Fitting a minibinder to a Flavobacteriales Knr4/Smi1-like protein

An acidic surface made mostly of loops poses a chemical problem: its carboxylates and exposed backbone groups are well served by water, and a binder must compensate for the hydrogen bonds it displaces. The target here, a Knr4/Smi1-like domain-containing protein from Flavobacteriales, presents such a site, with tyrosines and leucines among the acids.

The target sequence is: MIDFEIENKLITSDELHEFEVKTGISLPQDYKEHMLKYNGGSPLSYDLYFGEPDEGILLSGFKSIKYGTSLVEQKDYLPPKYLSIGYTETGYLAMSLDEKEYGNIFIYYSEAELALLAPSFTEFLEGLVDYPDLFL

The starting minibinder, 71 residues long, is: MAEVIRMLREFAREEIQEALEELGSFDFEENRERLVEKFSKKYVKKLGEKYADVVRNFIEFNINRFYRRNR

Here is the predicted structure of the unmutated complex.
């Protein structure tokens, strides 16, 4: 439903598996399906909002597994079992690998607390709305 | 952080839009770096160096966004 631009060389299933083995991480299936298809990706629209347009979060793109801005280089102030997966106009996206909220998607800022956006990667994507006329 | 984001949304978005409209004919690549540096320096000075990354990301995003909408 949302068109993404492929910005990096695509990964194989083996490369995705190697990432999980190397990091000790088990990624949600819906996120893995996206990553096999796009290896990150940026939306074609600059006007994809999650939430109300006045205060909504504008999606910028997702980090890659390999061949780009990589998930392997996690240097953020995130709690254990939270993975920085992407970017927005104002903050960063994290995905929980904690069993209590496995696959939940959050926004965070440099030193700020995580704020829940969606219960899964799929629901995060489905919650995005394209409002191209907001600046007209 | 909420106040920083509010200031960027209320002032920087419009300022970027106005600057790109004033150029008249867009040469995005020729002006993009210049405008990114100009607005980044301005808002980092206003908001503080600790917000430099947030400011730069916001400015770059909106310059690209506004350019795409006016092509």
């Amino acid at each position: 439903m949302i068109d993404f631009e492929i910005e990096n060389k695509l990964i194989t299933s083996d490369e995705l598996h190697e990432f999980e083995v190397k990091t000790g991480i088990s990624l949600p299936q819906d996120y893995k399906e996206h990553m096999l298809k796009y290896n990150g990706g940026s939306p074609l629209s600059y006007d994809l909002y999650f939430g109300e347009p006045d205060e909504g979060i504008l999606l910028s793109g997702f980090k890659s597994i390999k061949y780009g801005t990589s998930l392997v280089e996690q240097k953020d102030y995130l709690p254990p079992k939270y993975l920085s997966i992407g970017y927005t106009e104002t903050g960063y996206l994290a995905m929980s690998l904690d069993e209590k909220e496995y696959g939940n998607i959050f926004i965070y800022y440099s030193e700020a607390e995580l704020a829940l956006l969606a219960p899964s990667f799929t629901e995060f994507l489905e919650g995005l709305v394209d409002y191209p006329d907001l600046f007209l | 952080m909420a106040e920083v984001i509010r200031m960027l949304r209320e002032f920087a978005r419009e300022e970027i839009q106005e600057a790109l409209e004033e150029l008249g004919s867009f040469d995005f690549e020729e002006n993009r770096e210049r405008l990114v540096e100009k607005f980044s320096k301005k808002y980092v000075k206003k908001l503080g160096e600790k917000y430099a990354d947030v400011v730069r990301n916001f400015i770059e995003f909106n310059i690209n966004r506004f350019y795409r909408r006016n092509r």

The binder faces the site with helices 1 and 3. Each mutant is made from the running best and compared with it. All structures and binding outcomes described here come from computation, not measurement.

The first mutant has lysine in place of Arg68, a helix 3 residue that rests against the target's Tyr46. The predicted outcome is no real change in binding. Lysine keeps that contact and hydrogen-bonds to the backbone of target Leu44, so one long, positive side chain apparently substitutes for the other. The starting design remains the running best.

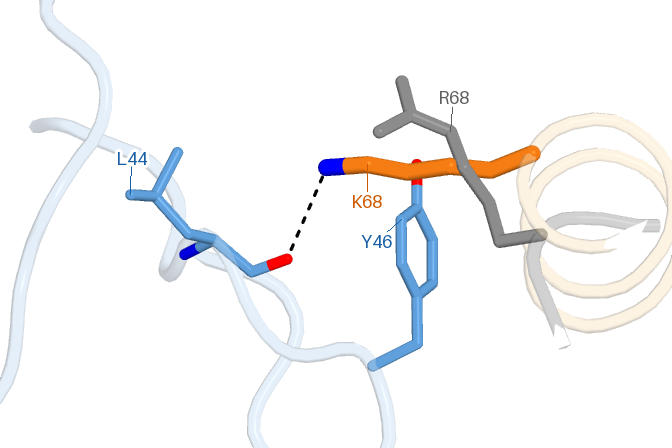
Lysine (orange) in place of the binder's Arg68 (gray), with target Leu44 and Tyr46 in blue. Dashes in these pictures mark polar contacts in a single prediction; only those that persist from model to model count as bonds in the text.

Next come histidine in place of Asn62 and glutamine in place of Arg65, both on helix 3. Asn62 hydrogen-bonds to target Glu89, while Arg65 pairs with target Asp47 and touches Tyr46, Tyr49 and Phe135. Checked in silico, the pair looks like an upgrade, and both are carried forward. His62 packs against Glu89 as well as bonding to it, and Gln65 bonds to the Tyr46 backbone. The binder's Arg6 and Arg9 gain salt bridges to target Glu55 and Glu89, respectively. The benefit may lie in this wider adjustment, and neither mutation can be credited alone.

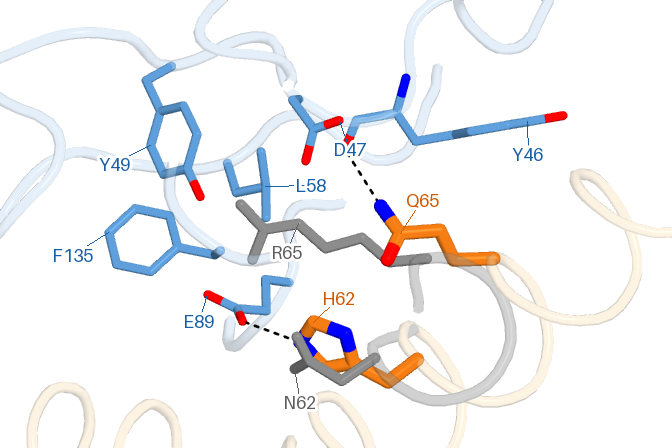
Histidine in place of Asn62 and glutamine in place of Arg65, near target Tyr46, Asp47 and Glu89.

Lysine is now tried in place of His62, the new partner of target Glu89. Benchmarked against the running best, this mutant ranks far lower for predicted binding and is dropped. Lys62 forms a salt bridge with Glu89, but helix 1 loses contacts with target Pro53, Glu55 and Phe135. Those losses may outweigh the new charge pair in this sequence.

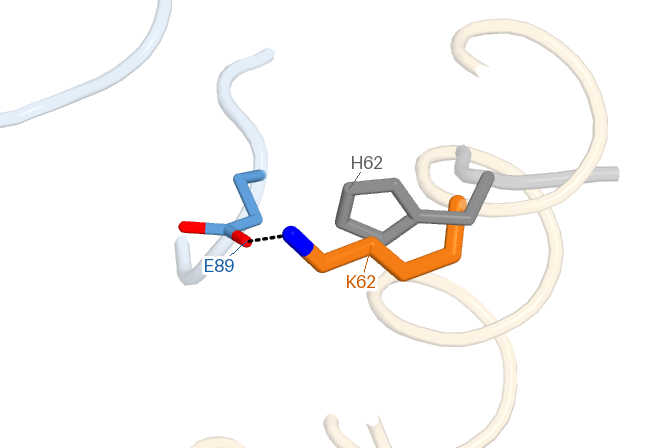
Lysine in place of His62, beside target Glu89.

Another mutant has lysine in place of each of Glu10, His62 and Arg68. Glu10, on helix 1, has no steady partner; His62 bonds to target Glu89; and Arg68 by now touches target Glu5, Pro43 and Tyr46. The binder bearing all three is predicted to engage the target more tightly, and becomes the running best. Lys62 pairs with Glu89, Lys68 keeps the arginine's partners, and Lys10 makes no lasting contact. Since Lys62 alone scores poorly and Lys68 is neutral in the starting design, context evidently matters. Reversing the charge at position 10 may suit the acidic target, but no mutant isolates that effect.

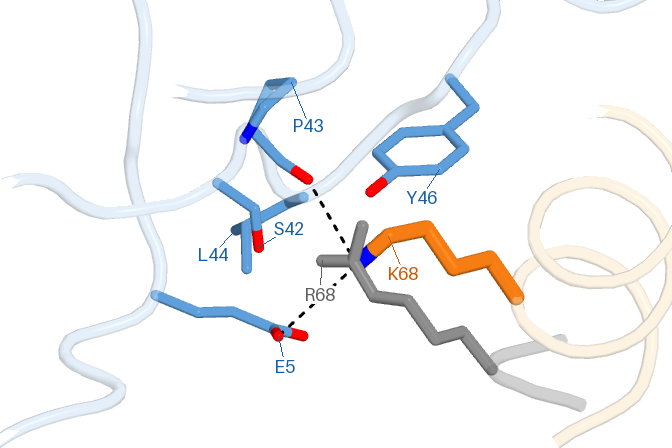
Lysine in place of Arg68, near target Glu5, Pro43 and Tyr46.

Valine in place of Phe61 is combined with leucine in place of Gln65. On helix 3, Phe61 nestles among target Tyr46, Leu58, Ser60 and Glu89, and Gln65 bonds to Tyr46 and Asp47. The computed outcome is a large loss of binding, with no reliable placement of the binder, and neither mutation is kept. Valine probably underfills the ring's space, and leucine's side chain cannot hydrogen-bond; either could be responsible.

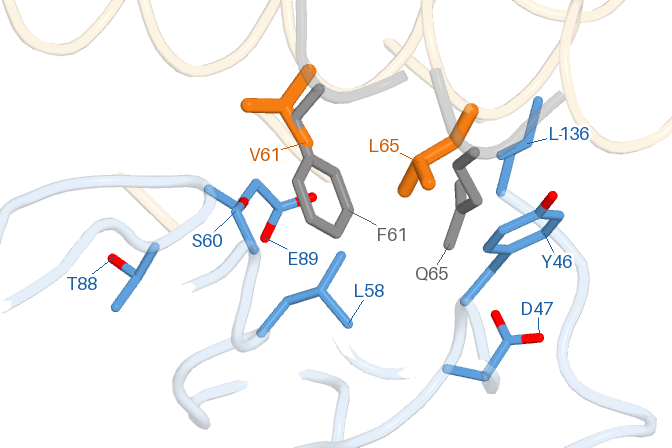
Valine in place of Phe61 and leucine in place of Gln65, near target Tyr46, Asp47, Leu58 and Ser60.

Consider serine in place of Leu20, a helix 1 residue without steady target contact. In silico this looks like a severe downgrade, and the bound arrangement becomes uncertain. Interface contacts do not explain the result, though leucine may help hold the binder's helices together. Leu20 stays.

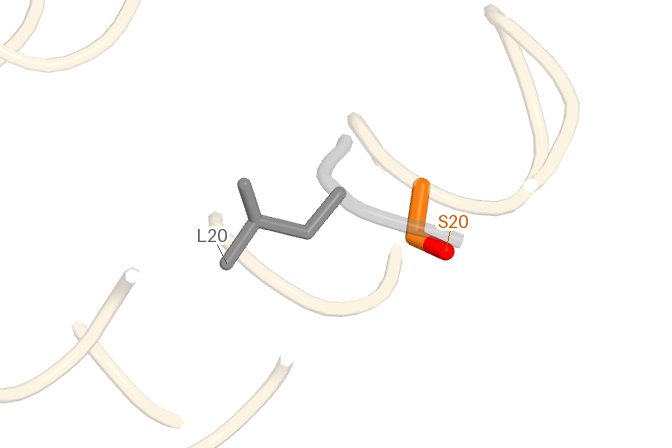
Serine in place of Leu20, with no target residue near enough to draw.

The next mutant has asparagine in place of Phe58 and histidine in place of Arg71. Phe58, on helix 3, lies against target Glu89 and Thr90 and shares a backbone hydrogen bond with Glu89; the terminal Arg71 has no regular partner. Against the running best, the mutant ranks far lower for predicted binding, yields no trustworthy complex and is discarded. Lost ring packing is the likelier cause, although the mutations are not separated.

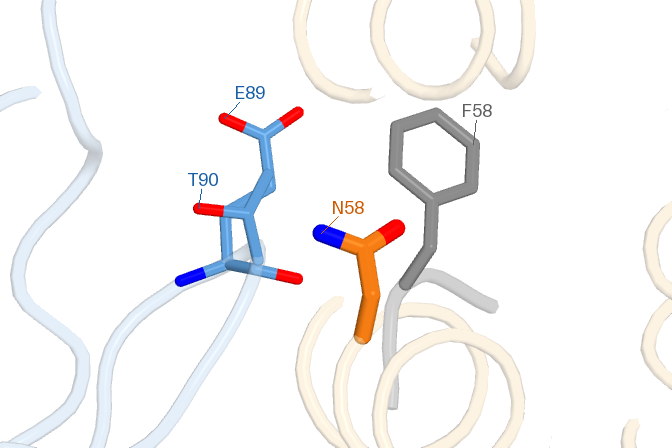
Asparagine in place of Phe58, beside target Glu89 and Thr90.

Methionine in place of Arg9 comes with asparagine in place of Lys68. From helix 1, Arg9 bonds to the backbone of target Pro53, Asp54 and Gly56 and pairs with Glu89, while Lys68 meets target Glu5, Pro43 and Tyr46. This binder is expected to engage far less tightly and is set aside. Its geometry is unresolved, but each mutation removes a positive charge facing an acid, a plausible cost.

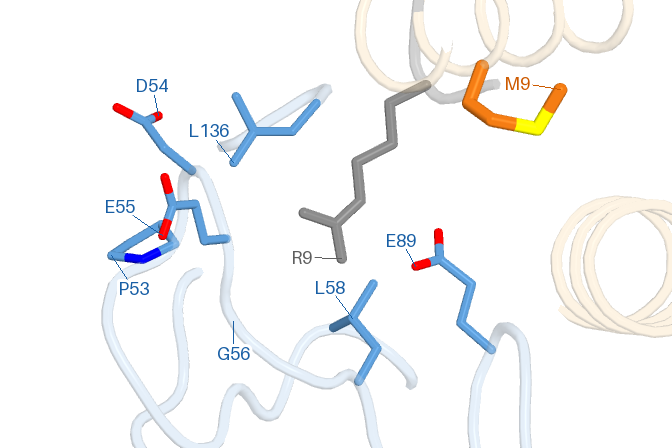
Methionine in place of Arg9, laid onto the earlier design's pose near target Pro53, Asp54, Gly56 and Glu89.

Early in helix 3, asparagine in place of Asp53 accompanies tryptophan in place of Asn57. Both original residues bond to target Tyr92; Asp53 also bonds to target Ser110, and Asn57 touches Thr90. The predicted outcome is a large loss of binding, so both originals stay. Trp57 spreads over target Tyr87, Thr90, Gly91 and Tyr92, and Asn53 touches Ser110, but the bonds to Tyr92 vanish. The binder's Phe58 also loses its backbone bond and its Thr90 contact, suggesting that the bulky indole may displace the helix.

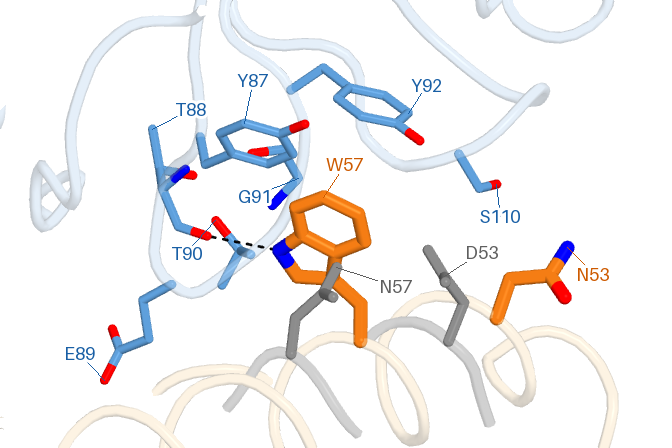
Asparagine in place of Asp53 and tryptophan in place of Asn57, near target Tyr87, Thr90, Tyr92 and Ser110.

At the other end of that helix, leucine goes in place of Arg69, which forms a salt bridge with target Asp47. Checked by computation, this looks like a major downgrade and is not retained. Leu69 finds no steady partner and the other contacts persist, so the missing charge pair is the likely cause.

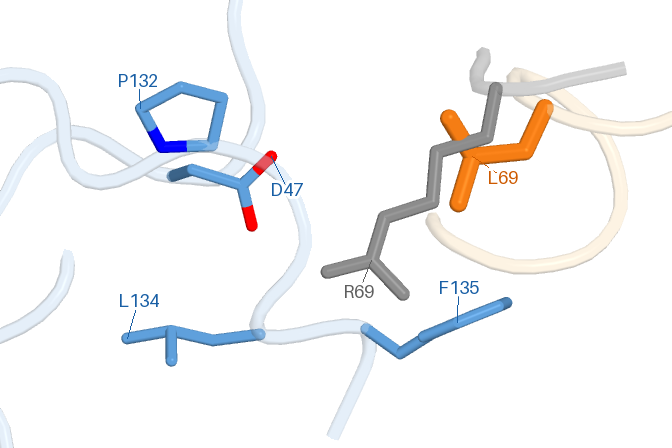
Leucine in place of Arg69, near target Asp47, Pro132 and Phe135.

Now take glutamate in place of Arg9 and histidine in place of Phe61. The arginine holds the target's Pro53 to Gly56 loop and Glu89, and the phenylalanine covers the patch around target Leu58. Benchmarked against the running best, the mutant ranks far lower for modelled binding, cannot be placed with confidence and is rejected. Glutamate probably repels the nearby acids, and histidine may be too polar for the patch.

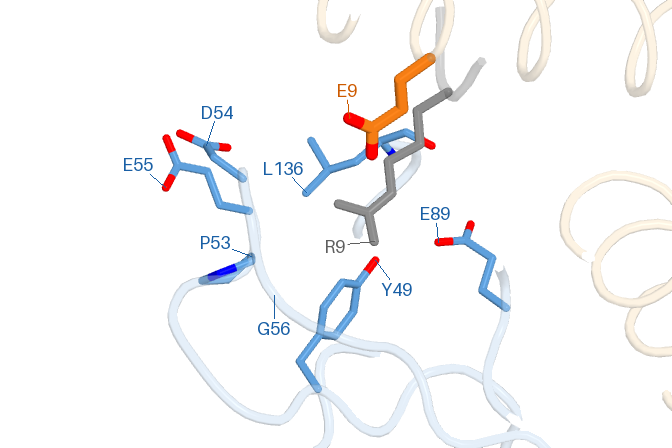
Glutamate in place of Arg9, laid onto the earlier design's pose near target Asp54, Glu55 and Glu89.

Leucine in place of Ser25 alters a binder loop residue with no lasting target contact. This binder is predicted to engage about as tightly as the running best, which stands. Leu25 likewise finds no partner, which probably explains the tolerance. The bond from binder Asp53 to target Ser110 disappears at no evident cost.

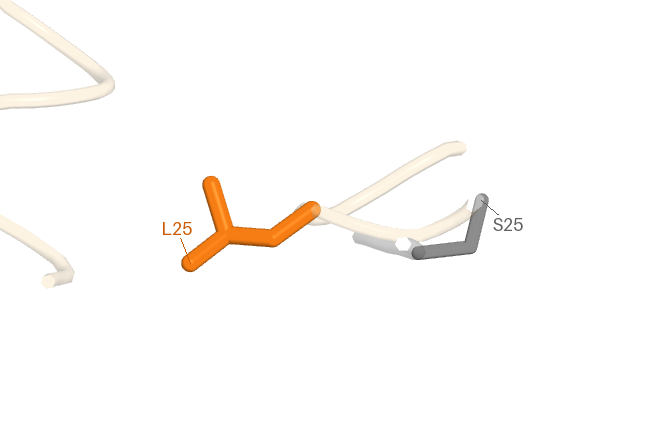
Leucine in place of Ser25, with no target residue within drawing range.

A triple mutant has lysine in place of Arg9, arginine in place of Val54 and tyrosine in place of Arg71. Arg9 bonds to the target's loop backbone and Glu89, Val54 on helix 3 touches target Thr90 and Tyr109, and Arg71 is unpartnered. The computed outcome is a large loss of binding with no dependable structure, and none is adopted. Lysine may be unable to match arginine's spread of hydrogen bonds, or Arg54 may crowd the interface.

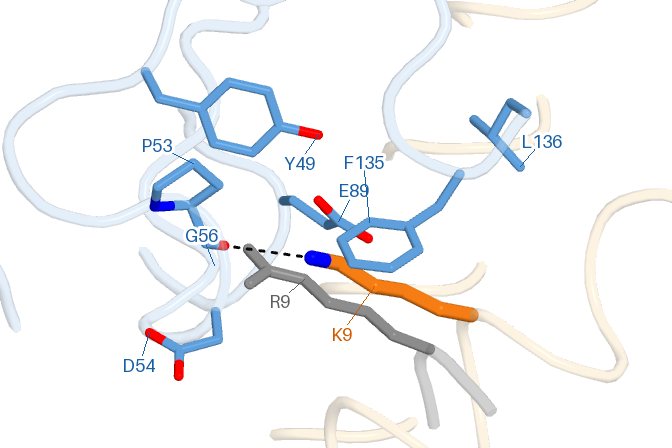
Lysine in place of Arg9, near target Pro53, Asp54, Gly56 and Glu89.

Histidine in place of Phe58 changes only the ring lying on target Glu89 and Thr90. In silico it looks like a steep downgrade, and phenylalanine stays. His58 keeps the backbone bond and adds a hydrogen bond to Glu89, but leaves Thr90, while the binder's Asp53 and Asn57 lose their bonds to target Tyr92. A larger, nonpolar ring seems to seat this stretch of helix better.

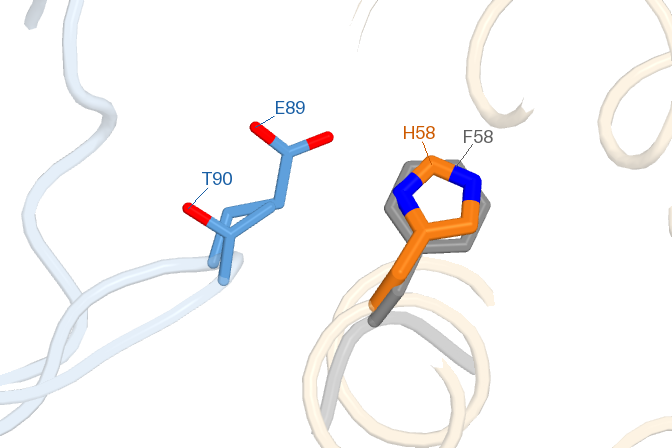
Histidine in place of Phe58, beside target Glu89 and Thr90.

Phenylalanine in place of Met1, which touches target Tyr109, is paired with arginine in place of Phe58, the neighbor of target Glu89 and Thr90. The mutant ranks far below the running best for predicted binding and is dropped. No clear binding mode emerges. The result fits a preference for a nonpolar ring at 58 even beside an acid, though Phe1 may contribute.

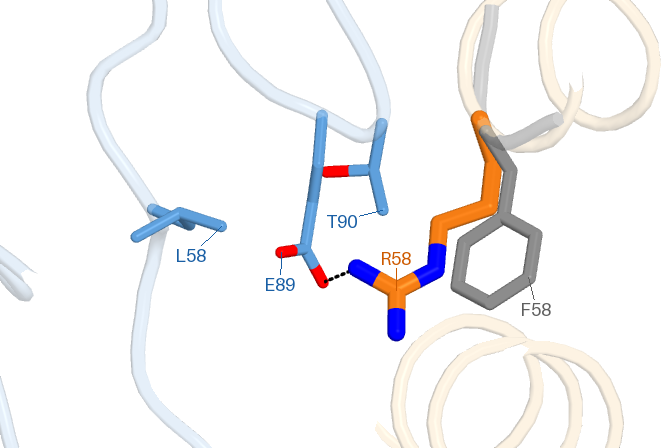
Arginine in place of Phe58, near target Leu58, Glu89 and Thr90.

Methionine in place of Arg13, a helix 1 residue resting on target Phe135, is tried with asparagine in place of Phe58, over Glu89 and Thr90. This binder is expected to engage far less tightly, its position is uncertain, and it is not kept. Removing Phe58 could again suffice, so little can be concluded about Arg13.

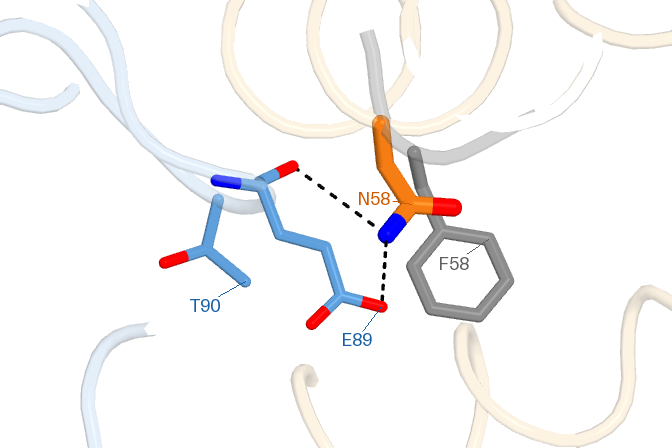
Asparagine in place of Phe58, shown with target Glu89 and Thr90.

Leucine in place of Ile5, valine in place of Arg9 and methionine in place of Val54 arrive together. Ile5 and Val54 both touch target Thr90, Val54 also meets Tyr109, and Arg9 links the target's loop backbone to Glu89. The predicted outcome is a large loss of binding without a convincing complex, and the running best stands. Valine cannot supply arginine's polar bonds, a likely cause, although altered packing around Thr90 may also matter.

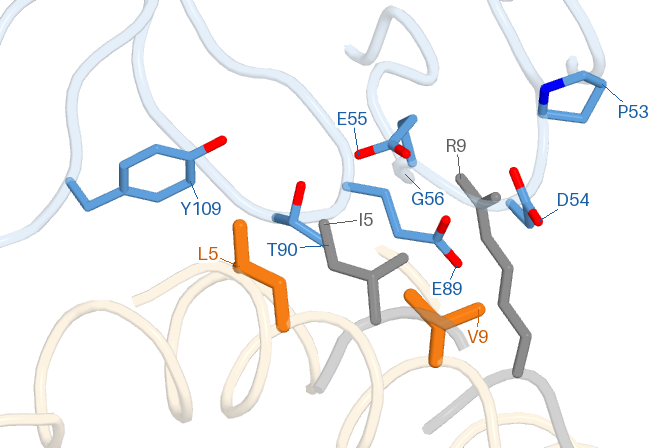
Leucine in place of Ile5 and valine in place of Arg9, near target Gly56, Glu89, Thr90 and Tyr109.

Lysine in place of Tyr67 changes a helix 3 residue with no steady target partner. Checked in silico, it looks like an upgrade and is carried forward. Lys67 makes no lasting contact either. Elsewhere, binder Ile5 gains target Tyr109, Arg13 bonds to target Tyr49 and pairs with Glu89, and Lys62 gives up its salt bridge. No direct contact explains the gain; added positive charge or a small shift of the helices may be responsible.

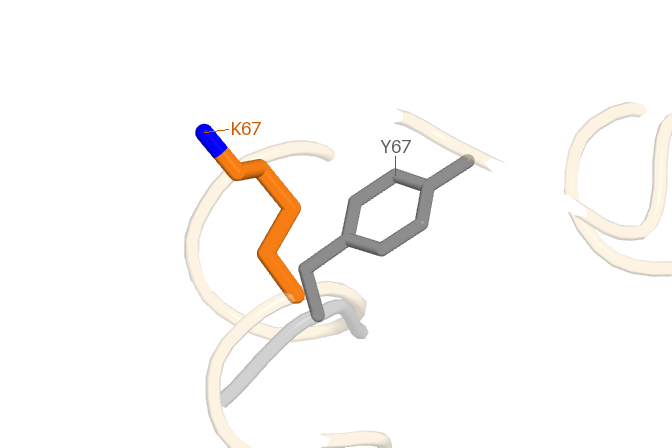
Lysine in place of Tyr67, with no target residue close enough to show.

This mutant is the best overall, with a confidently modelled interface and far better predicted binding than the start. It carries glutamine in place of Arg65 and lysine in place of Glu10, Asn62, Tyr67 and Arg68.

Its sequence is: MAEVIRMLRKFAREEIQEALEELGSFDFEENRERLVEKFSKKYVKKLGEKYADVVRNFIEFKINQFKKRNR

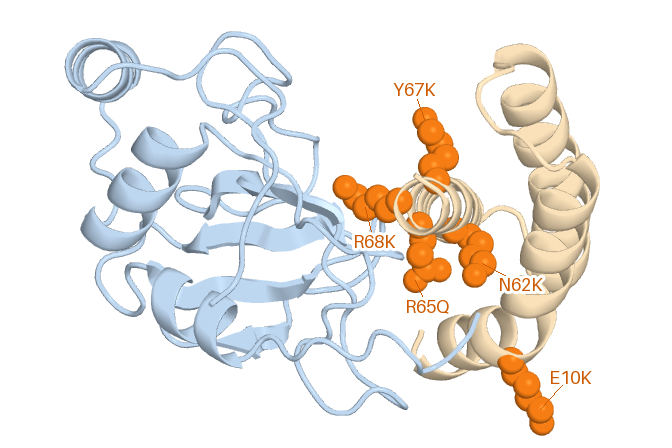
The final complex, with the target pale blue, the binder pale orange and side chains that differ from the start as orange spheres.

The predictions favor a binder with a nonpolar center and a largely positive rim. At the center, Phe58 lies on target Glu89 and Thr90, and Phe61 fills the patch by target Tyr46 and Leu58. At the rim, Arg69 pairs with target Asp47, and Arg9 ties loop backbone to Glu89. Single mutations support Phe58 and Arg69, whereas the case for Phe61 and Arg9 rests on contacts and combined mutations. Around them, the favored design keeps compact polar side chains at 53 and 57 for target Tyr92, aliphatic ones at 5 and 54 for Thr90, glutamine at 65 for Tyr46 and Asp47, and positive ones at 6, 13 and 68 for Glu55, Glu89 and Glu5.

The predictions argue against polar replacements for Phe58, serine at 20 and loss of the charge at 69, and, less directly, against replacing Arg9 or Phe61 or putting a bulky ring at 57. Added positive charge accompanies gains at 10 and 67, outside the direct contacts, but a new salt bridge or hydrogen bond appears to be a poor bargain when it unseats the contacts around it.